The target is a DUF5615 domain-containing protein from Thermoprotei, possibly a single domain of a larger protein.

Target sequence: MHRVRLVFDIPCIGFARRYKRVLEAKGIEVIIPSDGVARHDLSLHAYAVSRNAIVVTTDKRFPDPKIVLPMYTKEGKKPKYEKWHTALMKELRRLRAGFNATDKSDPFHY

The site combines helix faces, short stretches of strand and several loops, including the C-terminal tail. The binder is a 114-residue nanobody, numbered sequentially along its chain rather than by an antibody scheme.

Starting design: DVQLQESGGGLVQAGGSLRLSCAASGSIPRLYTMGWWRQAPGKEREFVARIFIGFGTKLADSVKGRFTISIDSAENTLALQMNRLKPEDTAVYYCFASSTRSYWGQGTQVTVSS

Computed backbone of the complex, before any changes:
């Protein structure tokens, strides 16, 4: 339960390569898909689903499960990878908190 | 609202296999977990298997090594592969999914004969 799997969409692959060791040291499995898989949203989504992984993307319309990193800062510039790392970790904390609440809210407890 | 529909239940000889499927329909929110619970006659419902979306799986000790939970990308469904079935596995099996609220299916009967 402890290891999250992340599959990175094309806009995020440079970040994934740069931060791979940092993320893996935190128990995160980093998956960089082949170009053939990543080329179409449906192929990437199906690939991620089959591996019980979350797609990291900049596209807000990408099918869930996903983590959306901001394409631009408030100033309209590309965020630095440090900002993407911070945003990614914030989203992972939020998701973990969500399924911790689900564990207490066992489907058969009313 | 999300509706969950189980399929694949039935009668099987001890030692046999079954594969349960669970399809979600309706307005599907962001889900955190999906899984399976079961209830045998005269017993309380018990946890069988859970997938934490993006984070891995957990199985009850009684089914470890025999059951596997997965998401079937070809059918876009939650699946429970049940191998080396025992009469003690006889139960109604319920699919569940969780977001800000919990959803469950109507159940599918699994009967394992000696």
């Amino acid at each position: 339960m402890h290891r999250v799997r992340l599959v990175f969409d094309i806009p995020c692959i440079g970040f994934a390569r740069r931060y791979k060791r940092v993320l893996e040291a935190k128990g995160i499995e980093v998956i960089i898909p082949s170009d053939g898989v990543a080329r179409h949203d449906l192929s990437l989504h199906a690939y991620a689903v089959s591996r019980n992984a979350i797609v990291v993307t900049t596209d807000k319309r990408f099918p869930d499960p996903k983590i959306v990193l901001p394409m631009y800062t408030k100033e309209g510039k590309k965020p630095k990878y440090e900002k993407w790392h911070t945003a990614l970790m914030k989203e992972l904390r939020r998701l973990r908190a969500g399924f911790n609440a689900t564990d207490k809210s066992d489907p058969f407890h009313y | 609202d999300v509706q969950l529909q189980e399929s694949g239940g039935g009668l099987v000889q001890a030692g046999g296999s079954l594969r349960l499927s669970c399809a979600a329909s309706g307005s599907i929110p962001r889900l955190y977990t999906m899984g399976w619970w079961r209830q045998a006659p005269g017993k309380e419902r018990e946890f069988v298997a859970r997938i934490f979306i993006g984070f891995g799986t957990k199985l009850a000790d009684s089914v470890k090594g025999r059951f596997t939970i997965s998401i079937d990308s070809a059918e876009n469904t939650l699946a429970l592969q049940m191998n080396r079935l025992k009469p003690e596995d006889t139960a109604v099996y319920y699919c569940f999914a969780s977001s800000t609220r919990s959803y469950w299916g109507q159940g599918t009967q699994v009967t394992v004969s000696s």

All structures and binding effects here are predicted, not measured. The starting design has no reliable pose on the target. Each trial modifies the incumbent, the best design so far, and is compared with it.

## Trial 1: Y32L

When Y32L is applied in CDR1, contact with the target is expected to weaken. Leucine removes an aromatic ring and a hydroxyl, but neither version docks convincingly, so no particular contact can be blamed. The starting design remains the incumbent.

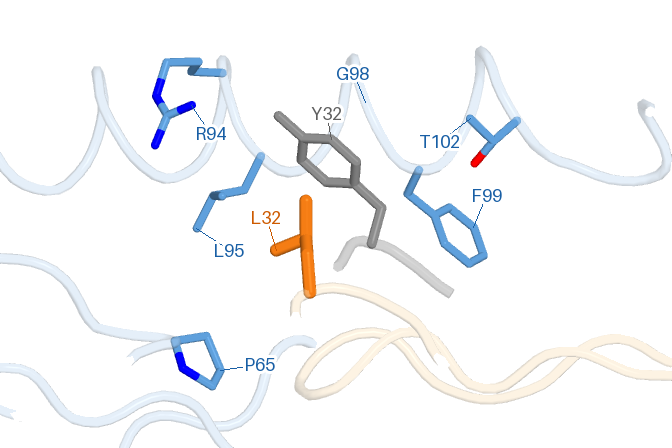
Y32L near target P65, L95 and F99, with the old side chain gray, the new one orange and target residues blue. Dashes in these pictures mark polar contacts in a single prediction; the text goes by what most predictions agree on, which may be fewer bonds.

## Trial 2: L31F

Should the binder carry L31F, also in CDR1, its predicted affinity will rise. A credible pose appears where there was none, although F31 only grazes target D64 and P65. So little contact hardly explains the gain, and the ring may instead help shape the loop. The swap is kept.

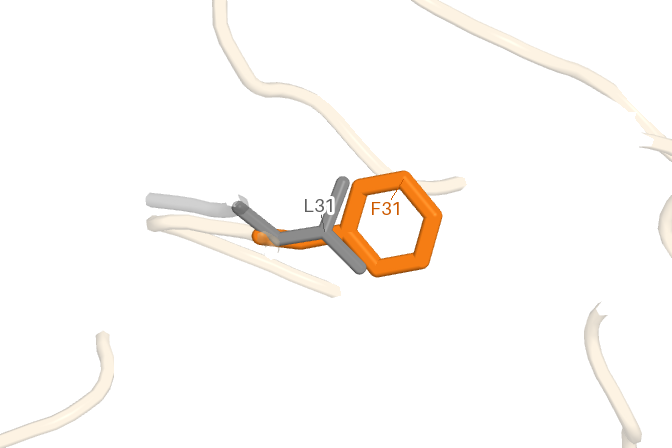
L31F, with the old binder laid onto the new pose and no target residue near enough to draw.

## Trial 3: P29N, F52R, S102K

With P29N, F52R and S102K, the binder is predicted to hold the target more firmly. In CDR1, P29's backbone hydrogen bond to target H45 gives way to N29 packing on target V49. In CDR2, F52 lay against target G98 and F99, whereas R52 rests on target R96 and hydrogen-bonds to the backbone of R96, F108 and Y110. In CDR3, S102 merely brushed target H109, while K102 packs on target N100 and F108 and forms a salt bridge with D106.

The pose shifts, with binder W37 meeting target Y110 and binder F55 leaving target F99. The new polar links plausibly help, but no single swap can take the credit. All three carry forward.

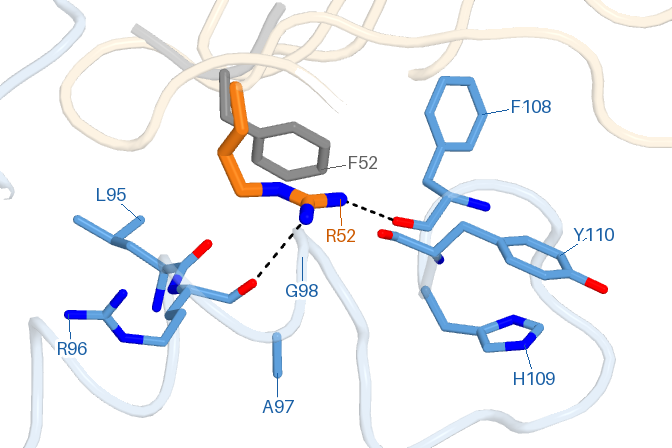
F52R among target residues including R96, G98, F108 and Y110.

## Trial 4: I53Y

Introducing I53Y into CDR2 sharply decreases predicted affinity. I53 packs on target P65, and with tyrosine the binder no longer settles into a dependable pose. The ring is probably too bulky for this spot. The incumbent stays.

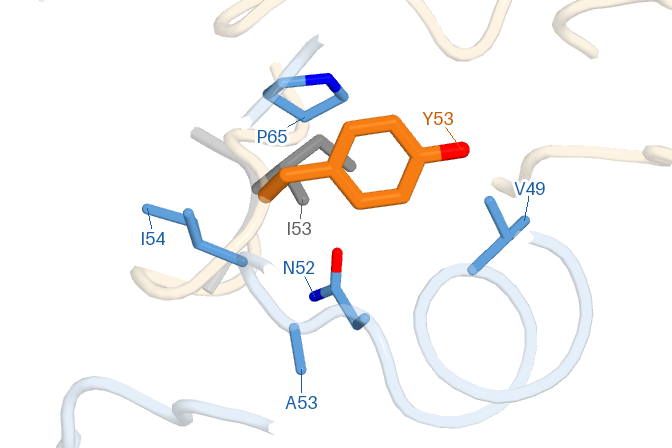
I53Y beside target V49, N52, A53, I54 and P65.

## Trial 5: F31L, Y103A

When F31L and Y103A are applied, contact with the target is expected to weaken greatly. Binder F31 only skims target P65, and Y103 in CDR3 makes no lasting contact, yet the pose becomes unreliable. The contacts do not explain this, and the trial cannot separate the swaps. Neither is kept.

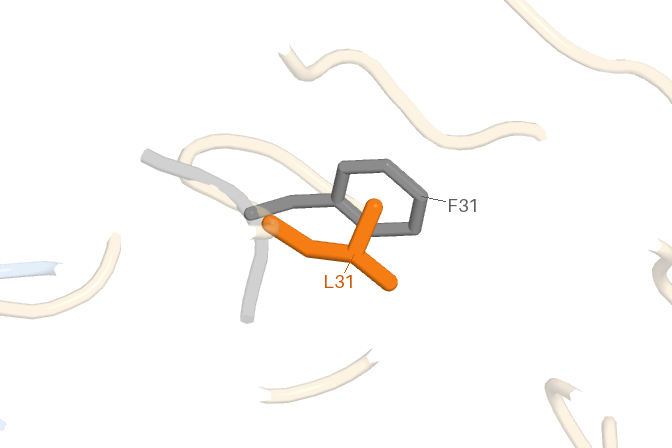
F31L, with no target residue close enough to be shown.

## Trial 6: N29Q, G54A, F55S

Should the binder carry N29Q, G54A and F55S, its predicted affinity will fall steeply. In the incumbent, N29 packs on target V49, and G54 in CDR2 pairs backbone to backbone with target R5 and hydrogen-bonds to target N52. Binder F55 lies against target V4, L92, L95 and R96, its backbone bonding to H2.

The variant has no trustworthy pose. Serine cannot cover that largely hydrophobic patch, and alanine may disturb the backbone pairing, but the blame cannot be assigned. All three swaps are dropped.

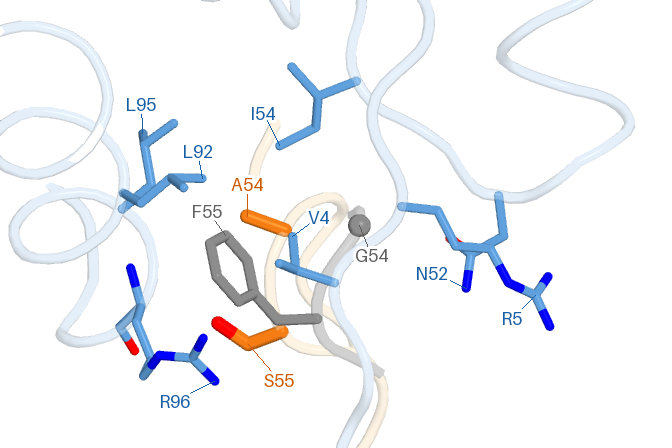
F55S and G54A, with the variant laid onto the earlier design's pose, near target V4, R5, N52, L92, L95 and R96.

## Trial 7: Y32F

With Y32F, the binder is predicted to hold the target far less firmly. Y32 packs on target D64, P65 and L95, and hydrogen-bonds to D64 and the backbone of K66. Phenylalanine lacks only the hydroxyl, yet no convincing pose survives, which suggests that those hydrogen bonds anchor CDR1. Tyrosine stays.

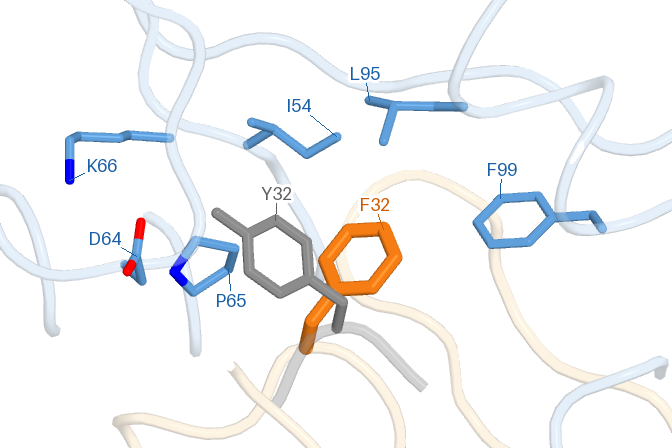
Y32F surrounded by target I54, D64, P65, K66, L95 and F99.

## Trial 8: I53F

Introducing I53F into the binder decreases its predicted affinity. F53 still packs on target P65, as isoleucine does, but binder R30 loses its contact with target P63. As with tyrosine, a ring here seems to crowd the interface, though less severely. The swap is discarded.

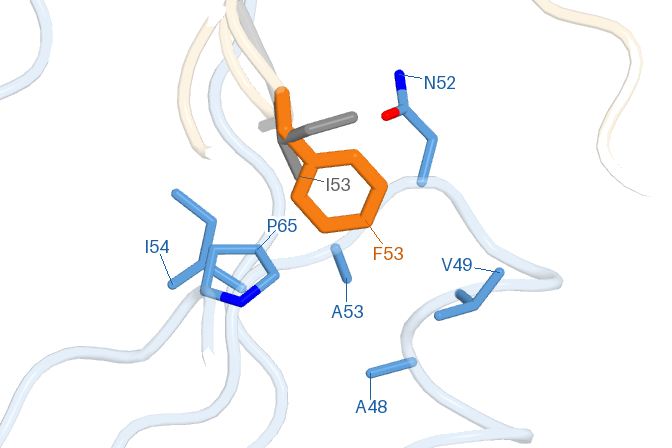
I53F next to target A48, V49, N52, I54 and P65.

## Trial 9: I53A

When I53A is applied, contact with the target is expected to strengthen. Alanine keeps the packing on target P65, although binder G54 gives up its backbone hydrogen bond to target N52. Taken with both aromatic variants, this points to a tight space where a methyl group is enough. The variant becomes the incumbent.

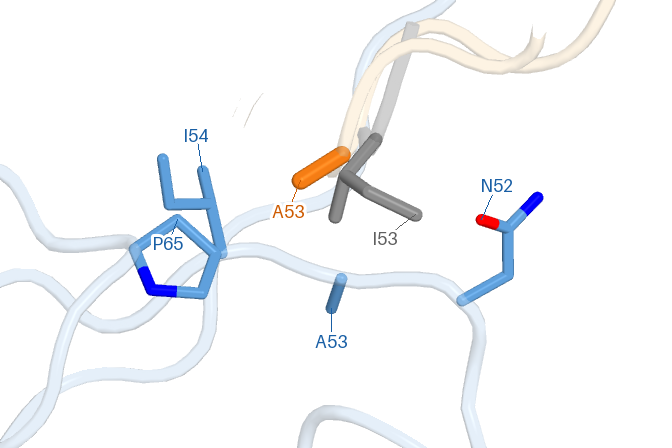
I53A alongside target N52, A53, I54 and P65.

## Trial 10: T33A

Should the binder carry T33A in CDR1, its predicted affinity will hold roughly steady. Threonine packs on target F108, whereas alanine scarcely reaches it, and binder F96 also loses touch with that ring. These contacts apparently contribute little in this pose. The incumbent keeps T33.

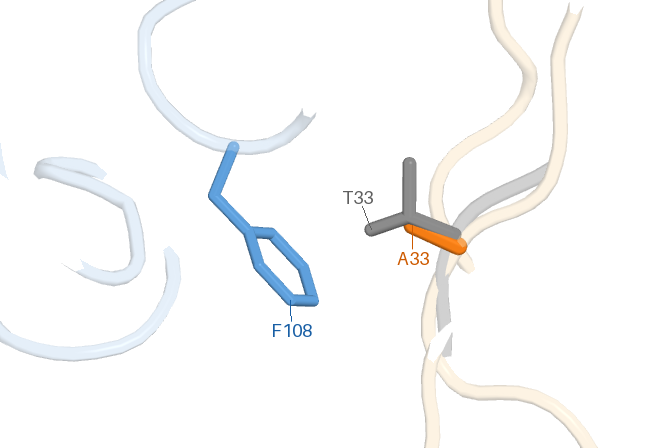
T33A opposite target F108.

## Trial 11: N29I

With N29I, the binder is predicted to hold the target less firmly. Isoleucine retains the packing on target V49 and adds H45, while binder F55 gains a backbone hydrogen bond to target H2. The added contacts do not account for the loss. A branched, hydrophobic residue may suit the loop less well, and N29 stays.

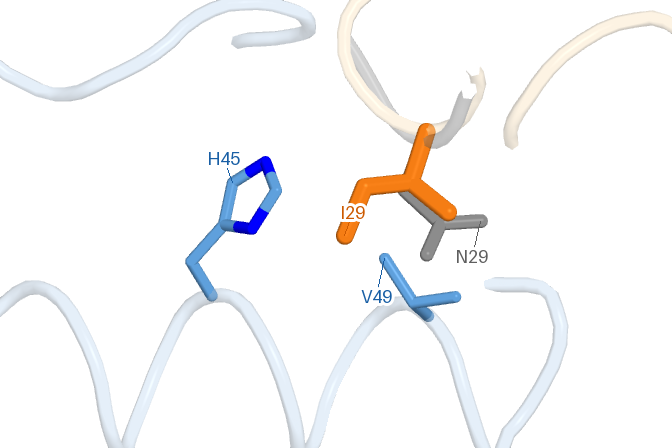
N29I facing target H45 and V49.

## Trial 12: F31L

Introducing F31L on its own greatly decreases predicted affinity. F31 has only a glancing contact with target P65, but leucine again leaves the binder without a reliable pose. This swap could therefore have been enough to cause the loss in trial 5. An indirect role in supporting CDR1 would fit every result here, and F31 is retained.

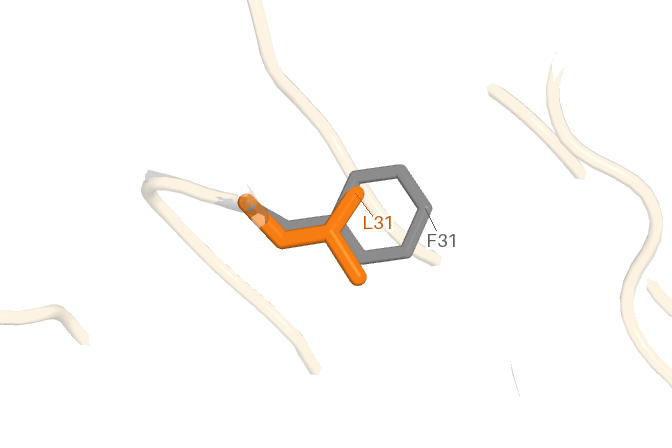
F31L, with no target residue within drawing range.

## Trial 13: R30G, R52Q

When R30G and R52Q are applied, contact with the target is expected to strengthen. In CDR1, R30 packed on target P63, while G30 lightly touches target D64 and P65. R52 hydrogen-bonded to the backbone of target R96 and F108. The shorter, neutral Q52 bonds instead to the backbone of target L95 and F99, and packs on F99.

The pose shifts. Binder R50 trades its hydrogen bond to the backbone of target Y110 for one to that of F99, and packs there too. In the framework, W37 meets target D103 and F47 leaves target Y110. A better fit around F99 may explain the gain, though the swaps are not tested separately. Both carry forward.

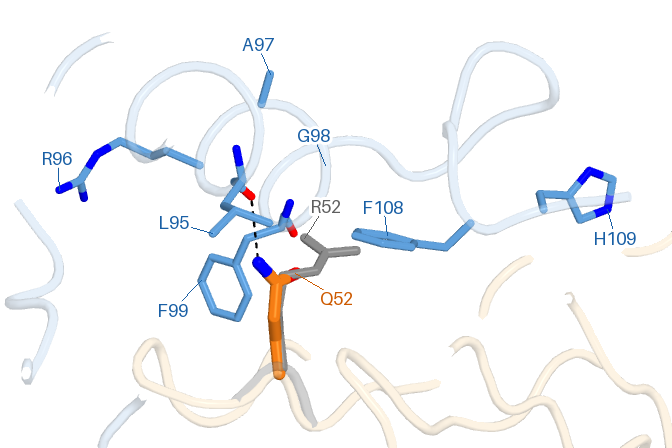
R52Q near target L95, R96, F99 and F108.

## Trial 14: Y32W, R50N, K102L

Should the binder carry Y32W, R50N and K102L, its predicted affinity will drop sharply. W32 extends tyrosine's packing on target I54, D64 and P65 to K66, L95 and F99, but lacks the hydrogen bonds to D64 and K66. R50 in CDR2 packed on target F99, bonded to the backbone of F99 and A101, and formed a salt bridge with D106, whereas N50 only hydrogen-bonds to target T102. K102 grazed target H109 and Y110, and L102 grazes P107.

Binder Q52 also loses its bond to target L95, while binder W37 gains packing on target D106 and binder G54 gains hydrogen bonds with target N52. The lost polar anchors probably outweigh these additions, but no one swap is isolated. The incumbent stands.

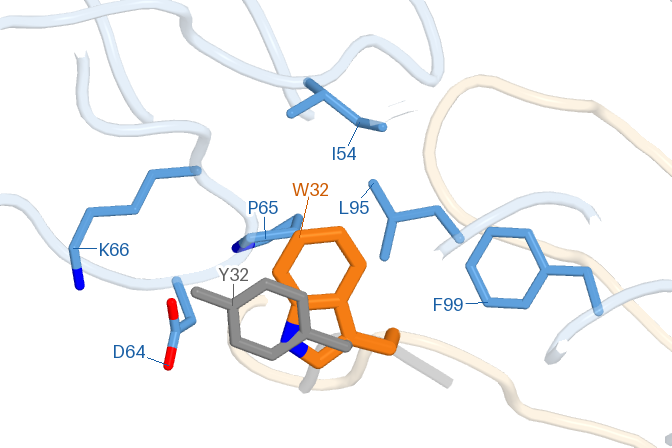
Y32W amid target I54, D64, P65, K66, L95 and F99.

## Trial 15: F96S

With F96S in CDR3, the binder is predicted to hold the target more firmly. F96 packed on target H109, and serine makes no persistent contact. Elsewhere, binder W37 gains packing on target T102, and binder A53 on target I54. Removing the ring may let the rest of the surface seat better. The swap is kept.

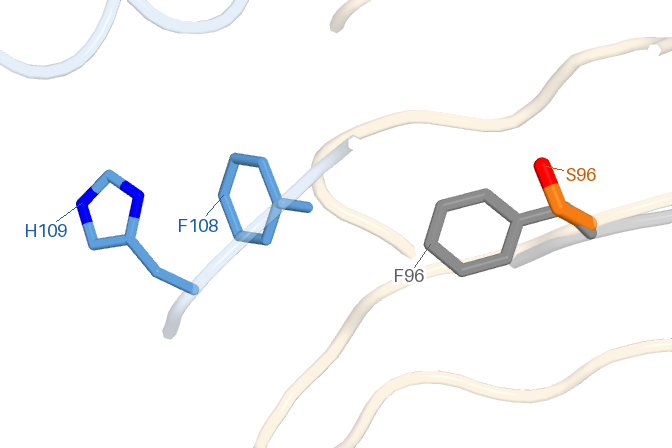
F96S near target F108 and H109.

## Trial 16: G54W

Introducing G54W into the binder greatly decreases its predicted affinity. Tryptophan packs on target I54 and P65, but glycine's backbone pairing with target R5 is gone. Binder Y32 exchanges target I54 for L95, and binder W37 loses target T102 and K104. The pairing may need glycine's small size, which also fits trial 6. G54 stays.

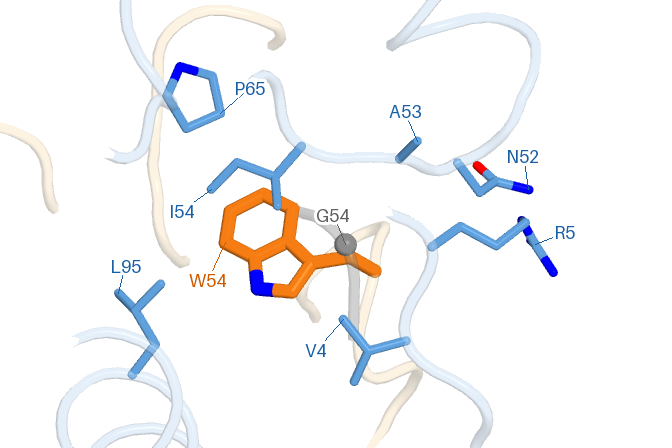
G54W among target residues including R5, N52, I54 and P65.

## The resulting design

The best design is that of trial 15, carrying P29N, R30G, L31F, F52Q, I53A, F96S and S102K. It is predicted to bind far better than the start, with a confidently modelled interface.

Final design: DVQLQESGGGLVQAGGSLRLSCAASGSINGFYTMGWWRQAPGKEREFVARIQAGFGTKLADSVKGRFTISIDSAENTLALQMNRLKPEDTAVYYCSASSTRKYWGQGTQVTVSS

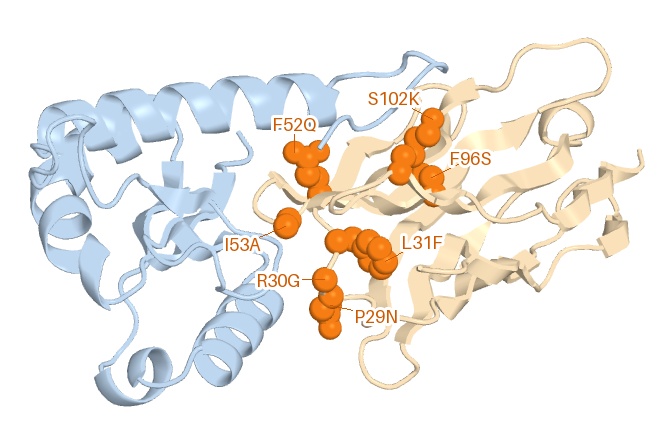
The whole final complex, with the target pale blue, the binder pale orange and side chains that differ from the start as orange spheres.

## What the target wants

In CDR1, the predictions favor tyrosine at binder position 32, packing around target P65 and hydrogen-bonding to D64 and the K66 backbone. They prefer phenylalanine to leucine at 31, despite its slight contact, and asparagine to isoleucine at 29, against target V49. Position 33 tolerates alanine.

In CDR2, they favor alanine at 53 and glycine at 54, where the backbone pairs with target R5. Support for the neighboring residues comes from contacts and combined swaps. Binder F55 covers target V4, L95, R96 and F99, while binder R50 and Q52 supply hydrogen-bond donors to the backbone around F99.

Along the target's tail, framework W37 packs on target T102, D103 and K104, and binder K102 lies against target D106. Serine is preferred to phenylalanine at binder position 96.

The predictions argue against rings at binder positions 53 and 54, against losing the Y32 hydroxyl, and against trading hydrogen bonds for extra hydrophobic bulk.